The target is the B5 domain of the phenylalanine--tRNA ligase beta subunit from Prochlorococcus marinus subsp. pastoris. Its site is made mostly of helices and loops, with a mix of hydrophobic and charged side chains.

Target sequence: LKKILIPLRRERIKKILGPIVIRNENYENNSKLEKRYLTDTEITEKLKLIGCTLNIKEYGWDVEIIPNRSQDLLREIDLIEEIARLIGYDMFDL

Starting design, a helical minibinder of 91 residues: MEEFARRLRRYLRERTRGNEELKPYLRELVYLVFTGGPDEEIERVMDEIEENFSEEDVEVARFIFIASFRFSGLPEEEKRRYAREFIEALR

Binder helix 4 lies against the site's hydrophobic residues, helix 3 faces a positively charged patch, and helix 1 reaches the target's C-terminal tail. All structures and binding changes here are computed predictions, not laboratory observations. Each variant is built on the best design so far and compared with it.

From what the model says, F69->Y likely diminishes binding. In the starting design, F69 on helix 4 rests against target E81, A84 and Y89. With tyrosine, the binder cannot be placed reliably, perhaps because this spot has no room or partner for the added hydroxyl.

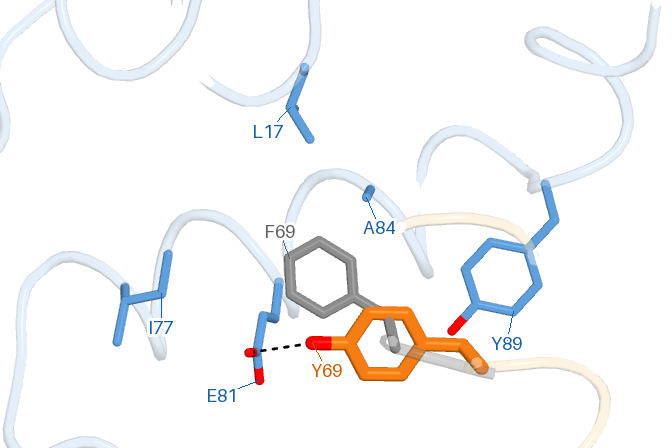
F69->Y near target E81, A84 and Y89, with the old side chain gray, the new one orange and target residues blue. These views use one predicted model apiece and draw its polar contacts as dashes; the text counts only contacts that most of the models share.

F69->I seems to hurt predicted binding too, and again the bound arrangement is uncertain. Isoleucine is hydrophobic but shorter and branched, which suggests that the reach and flat shape of the ring matter as well as its greasiness.

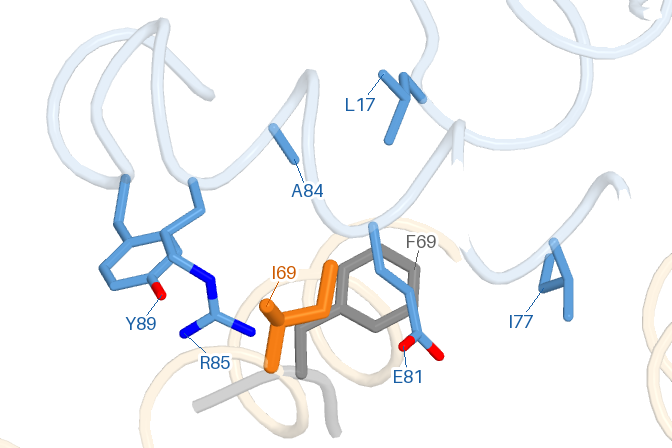
F69->I beside target L17, I77, E81, A84 and Y89.

R62->K registers as a possible loss of computed affinity. R62, also on helix 4, lies along target K15, I16 and G18, while the lysine variant yields no dependable complex. Both residues are positive, so arginine's longer reach and broad, flat tip may be what count.

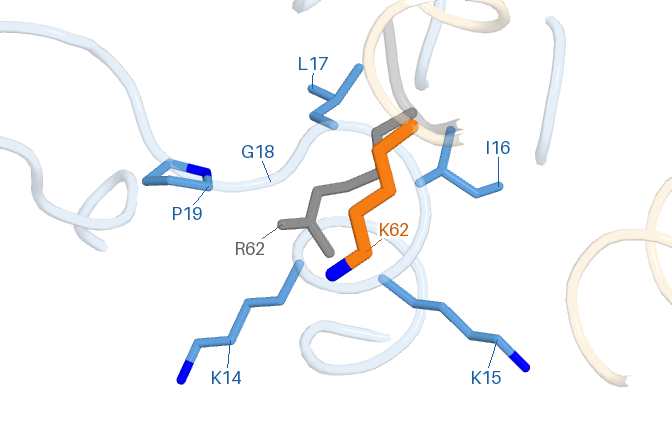
R62->K next to the target stretch from K14 to P19.

F69->Y together with R70->A is a probable impairment in the model, and a large one. Alanine is too short to lean on target Y89 and cannot form R70's salt bridges with target D90 and D93. No trustworthy placement emerges. Tyrosine alone does less damage, so losing the arginine probably adds to the cost.

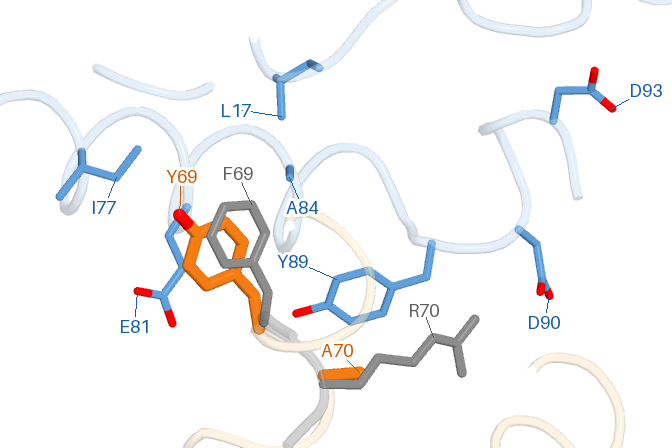
F69->Y and R70->A with target E81, A84, Y89, D90 and D93.

Should the binder carry F4->Y, its affinity is predicted to rise sharply. F4 on helix 1 has no lasting contact with the target, and Y4 only grazes target D93 and L94. Elsewhere, binder F63 gains contact with target L94 and F69 with target I16, while R70 loses its bridge to D93. The hydroxyl may encourage a better seating, though so light a touch hardly explains so large a gain. This variant becomes the best design so far.

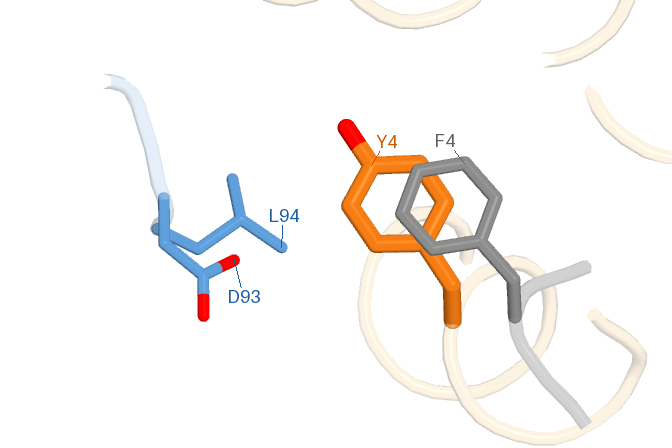
F4->Y near target D93 and L94.

By the model's account, V60->L likely weakens binding. Neither residue at this helix 4 position keeps contact with the target. Yet binder R7 and E43 lose their salt bridges to target D93 and R9, respectively, and R62 comes away from target K15. The bulkier leucine may disturb the interface indirectly, and valine stays.

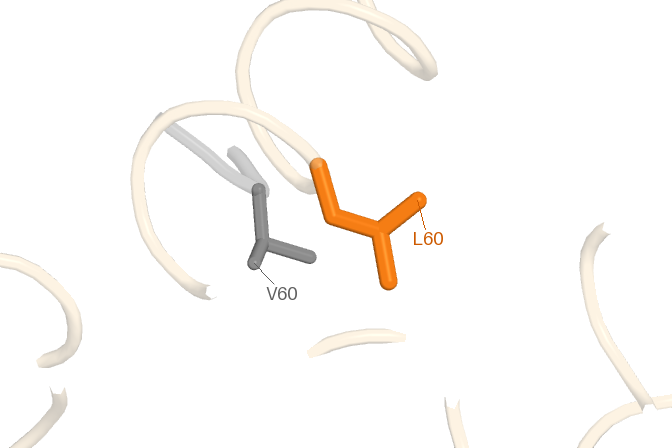
V60->L, with no target residue close enough to be drawn.

F69->K appears to hurt modelled binding badly. In the best design so far, the ring nestles among target I16, L17, I77, I80, E81 and Y89, and its backbone hydrogen bonds to Y89. The lysine variant finds no convincing fit, plausibly because burying a charge in this largely hydrophobic pocket is costly, even with E81 nearby.

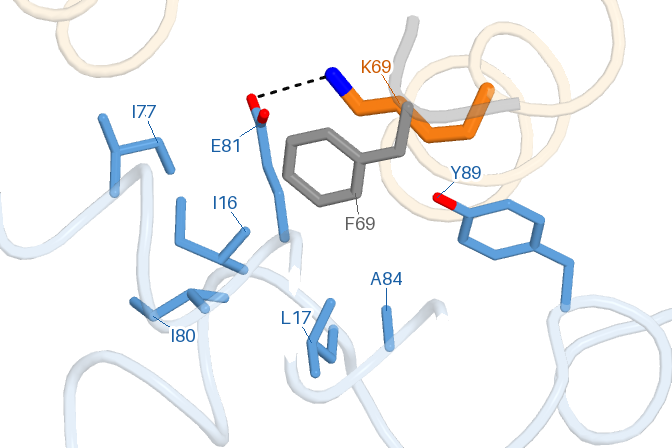
F69->K among target I16, L17, I77, I80, E81 and Y89.

Y11->E comes up as a possible gain in predicted affinity. This helix 1 residue touches target L94 both before and after, so the contacts do not explain the benefit, although an aromatic ring seems unnecessary here. The substitution is carried forward alongside Y4.

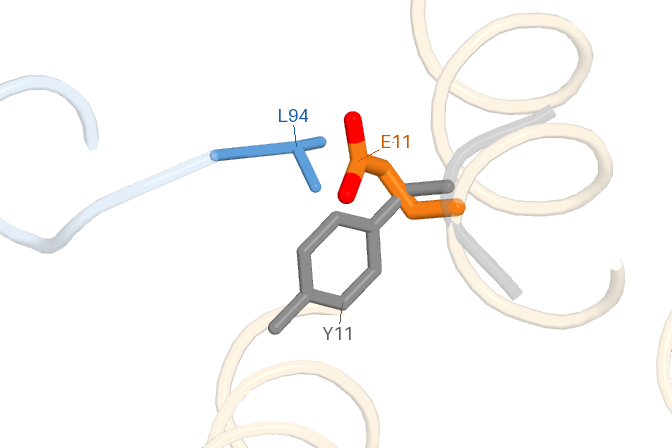
Y11->E beside target L94.

P24->V with D39->E is a probable improvement in computed binding. Position 24 on helix 2 stays out of regular contact with the target. On helix 3, D39 rests on target R75 and forms a salt bridge with it. The longer E39 gives up that bridge but still touches R75, and now meets target I77 and hydrogen bonds to its backbone, despite sitting near the negative target E76. The extra reach may help, but neither substitution is tested alone. Both are kept.

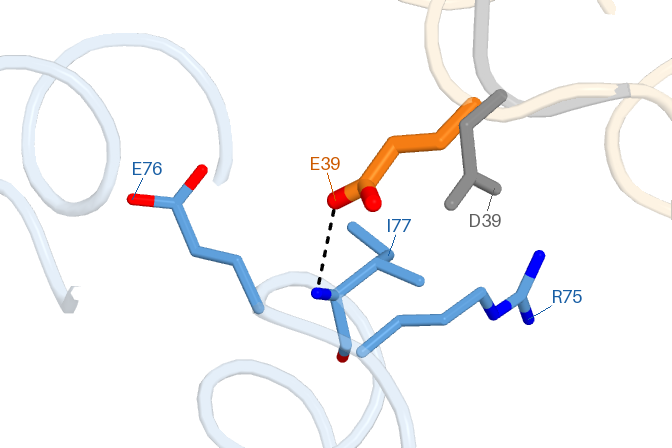
D39->E with target R75, E76 and I77.

If the binder takes on E43->Q, its affinity is expected to fall. E43 on helix 3 forms salt bridges with target R9 and R12. Neutral glutamine still lies against R12 but makes neither bridge, which points to the charge as the useful feature. Binder Y4 also loses target L94, and R62 trades its contact with target L17 for a hydrogen bond to the K15 backbone.

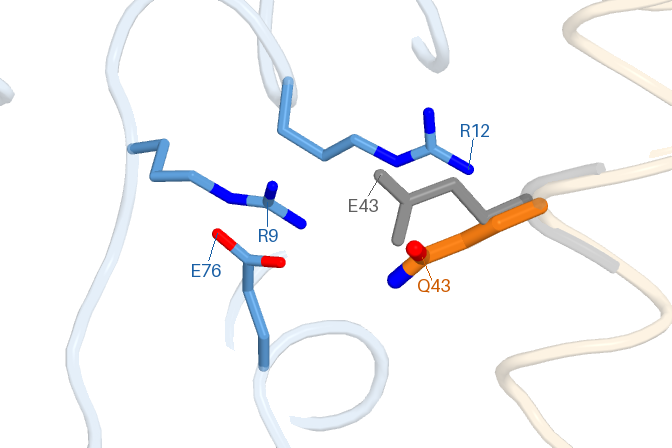
E43->Q with target R9, R12 and E76.

The model suggests that R70->S likely reduces binding. Serine preserves the contact with target Y89 but loses the salt bridge to target D90. As the earlier alanine variant hints, this position seems to benefit from a long, positive side chain.

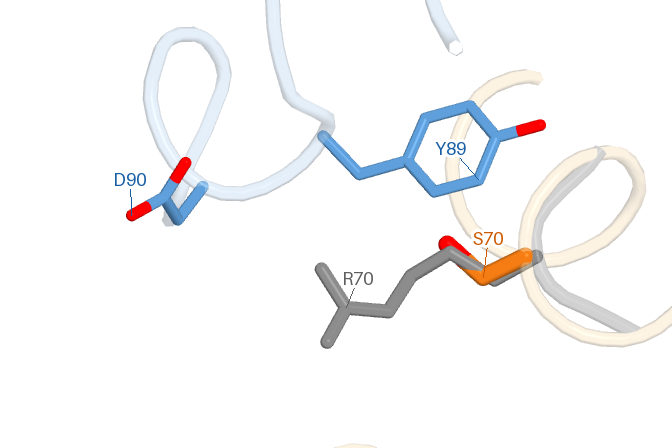
R70->S beside target Y89 and D90.

F69->N looks very harmful to predicted binding. The small, polar asparagine retains target E81 and Y89 but loses I16, L17, I77 and I80, presumably leaving the hydrophobic pocket underfilled. The hydrogen bonds to Y89 and from binder S72 to E81 also vanish, as does Y4's contact with target L94. New contacts from binder R15 to L94 and binder I42 to I77 do not compensate.

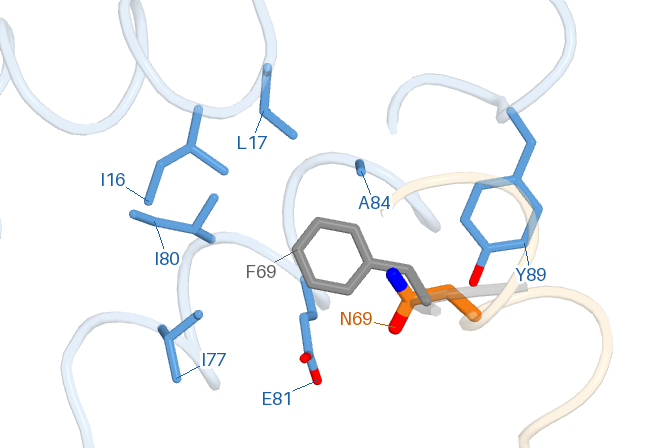
F69->N among target I16, L17, I77, I80, E81 and Y89.

F63->Y reads as possibly neutral for modelled affinity. Either ring at this helix 4 position sits against target L94, and the hydroxyl apparently adds little. The best design so far keeps phenylalanine.

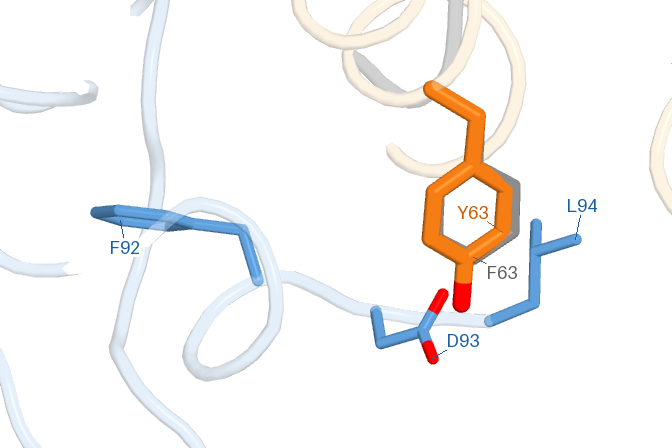
F63->Y near target F92, D93 and L94.

E59->D is a probable wash in the prediction. E59 on helix 4 forms a salt bridge with target K35, which the shorter aspartate scarcely reaches. That bridge may be worth little, or a new hydrogen bond from binder R62 to the backbone of target K15 may offset its loss. Glutamate stays.

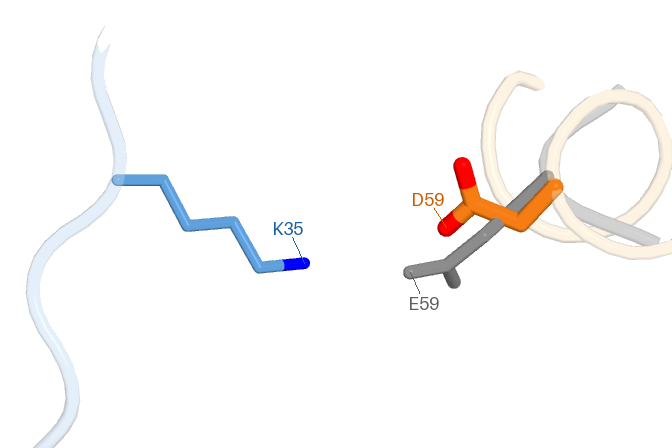
E59->D beside target K35.

Should the binder carry both F63->Y and I66->L, its computed affinity drops. Y63 now only brushes target F92 and L94, while position 66 on helix 4 contacts F92 with either side chain. Since F63->Y alone changes little, leucine's different branching is the likelier cause, by itself or in combination with the tyrosine.

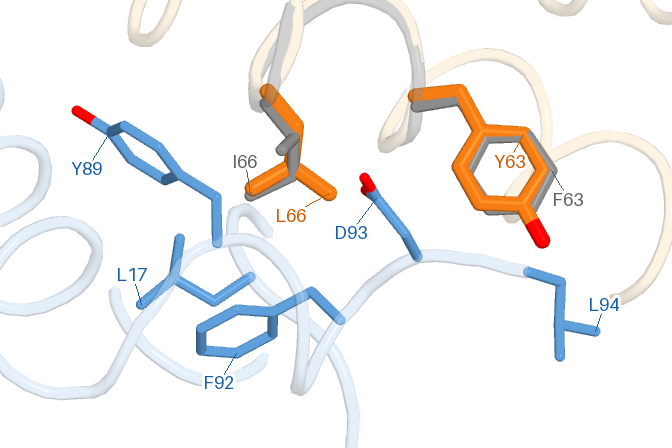
F63->Y and I66->L with target L17, Y89, F92, D93 and L94.

According to the model, E39->R with R62->I likely diminishes binding greatly, and the complex is too uncertain to read contacts from. Arginine at 39 would put a positive charge near target R75, and isoleucine at 62 lacks the length that lets arginine lie along target K15 to G18. Either or both could be responsible.

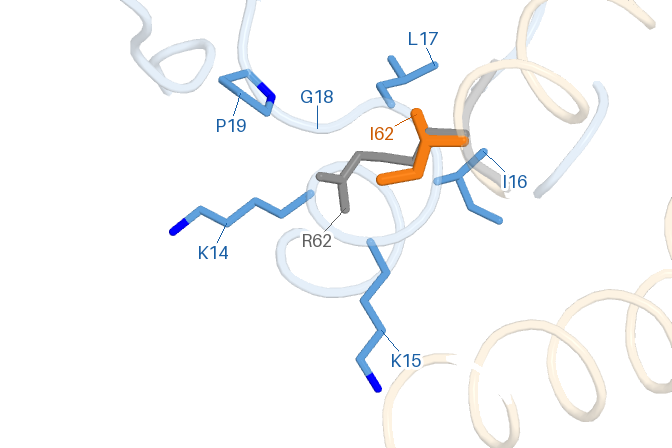
R62->I, with the variant laid onto the earlier design's pose, next to target K14 to P19.

The best design overall carries F4->Y, Y11->E, P24->V and D39->E, and is predicted to bind far better than the start, with a confidently modelled interface.

Final sequence: MEEYARRLRRELRERTRGNEELKVYLRELVYLVFTGGPEEEIERVMDEIEENFSEEDVEVARFIFIASFRFSGLPEEEKRRYAREFIEALR

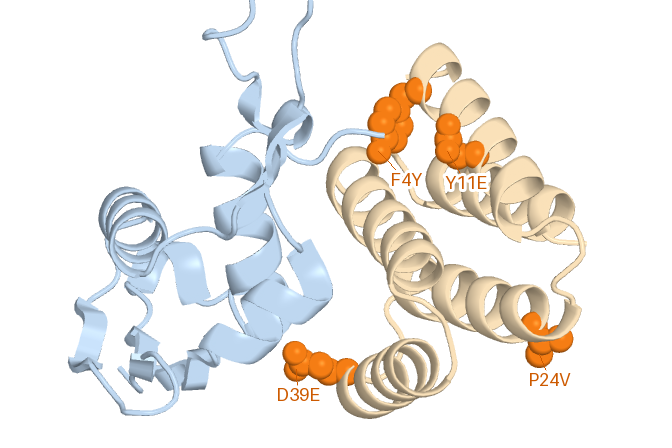
The whole final complex, with the target pale blue, the binder pale orange and side chains that differ from the start as orange spheres.

For this target, the predictions favor an interface centered on binder helix 4. Phenylalanine at 69 fills the pocket around target I16, L17, I77 and I80, and tyrosine, isoleucine, lysine and asparagine all fare worse. Around it, the model prefers arginine at 62 along target K15 to G18, arginine at 70 opposite target D90, and probably isoleucine at 66 against target F92. There is more freedom at 63, where either tested ring serves, and at 59, which accepts either acid.

On helix 3, the predictions favor acidic side chains facing the target's basic patch, notably glutamate at 43 for target R9 and R12, with binder D47 and E50 pairing with target K15. Glutamate at 39 is favored in company with valine at 24. On helix 1, tyrosine at 4 and glutamate at 11 are preferred beside target L94. The changes to avoid are altering the ring at 69, shortening the arginine at 62 or 70, neutralizing position 43, and enlarging the valine at 60 to leucine.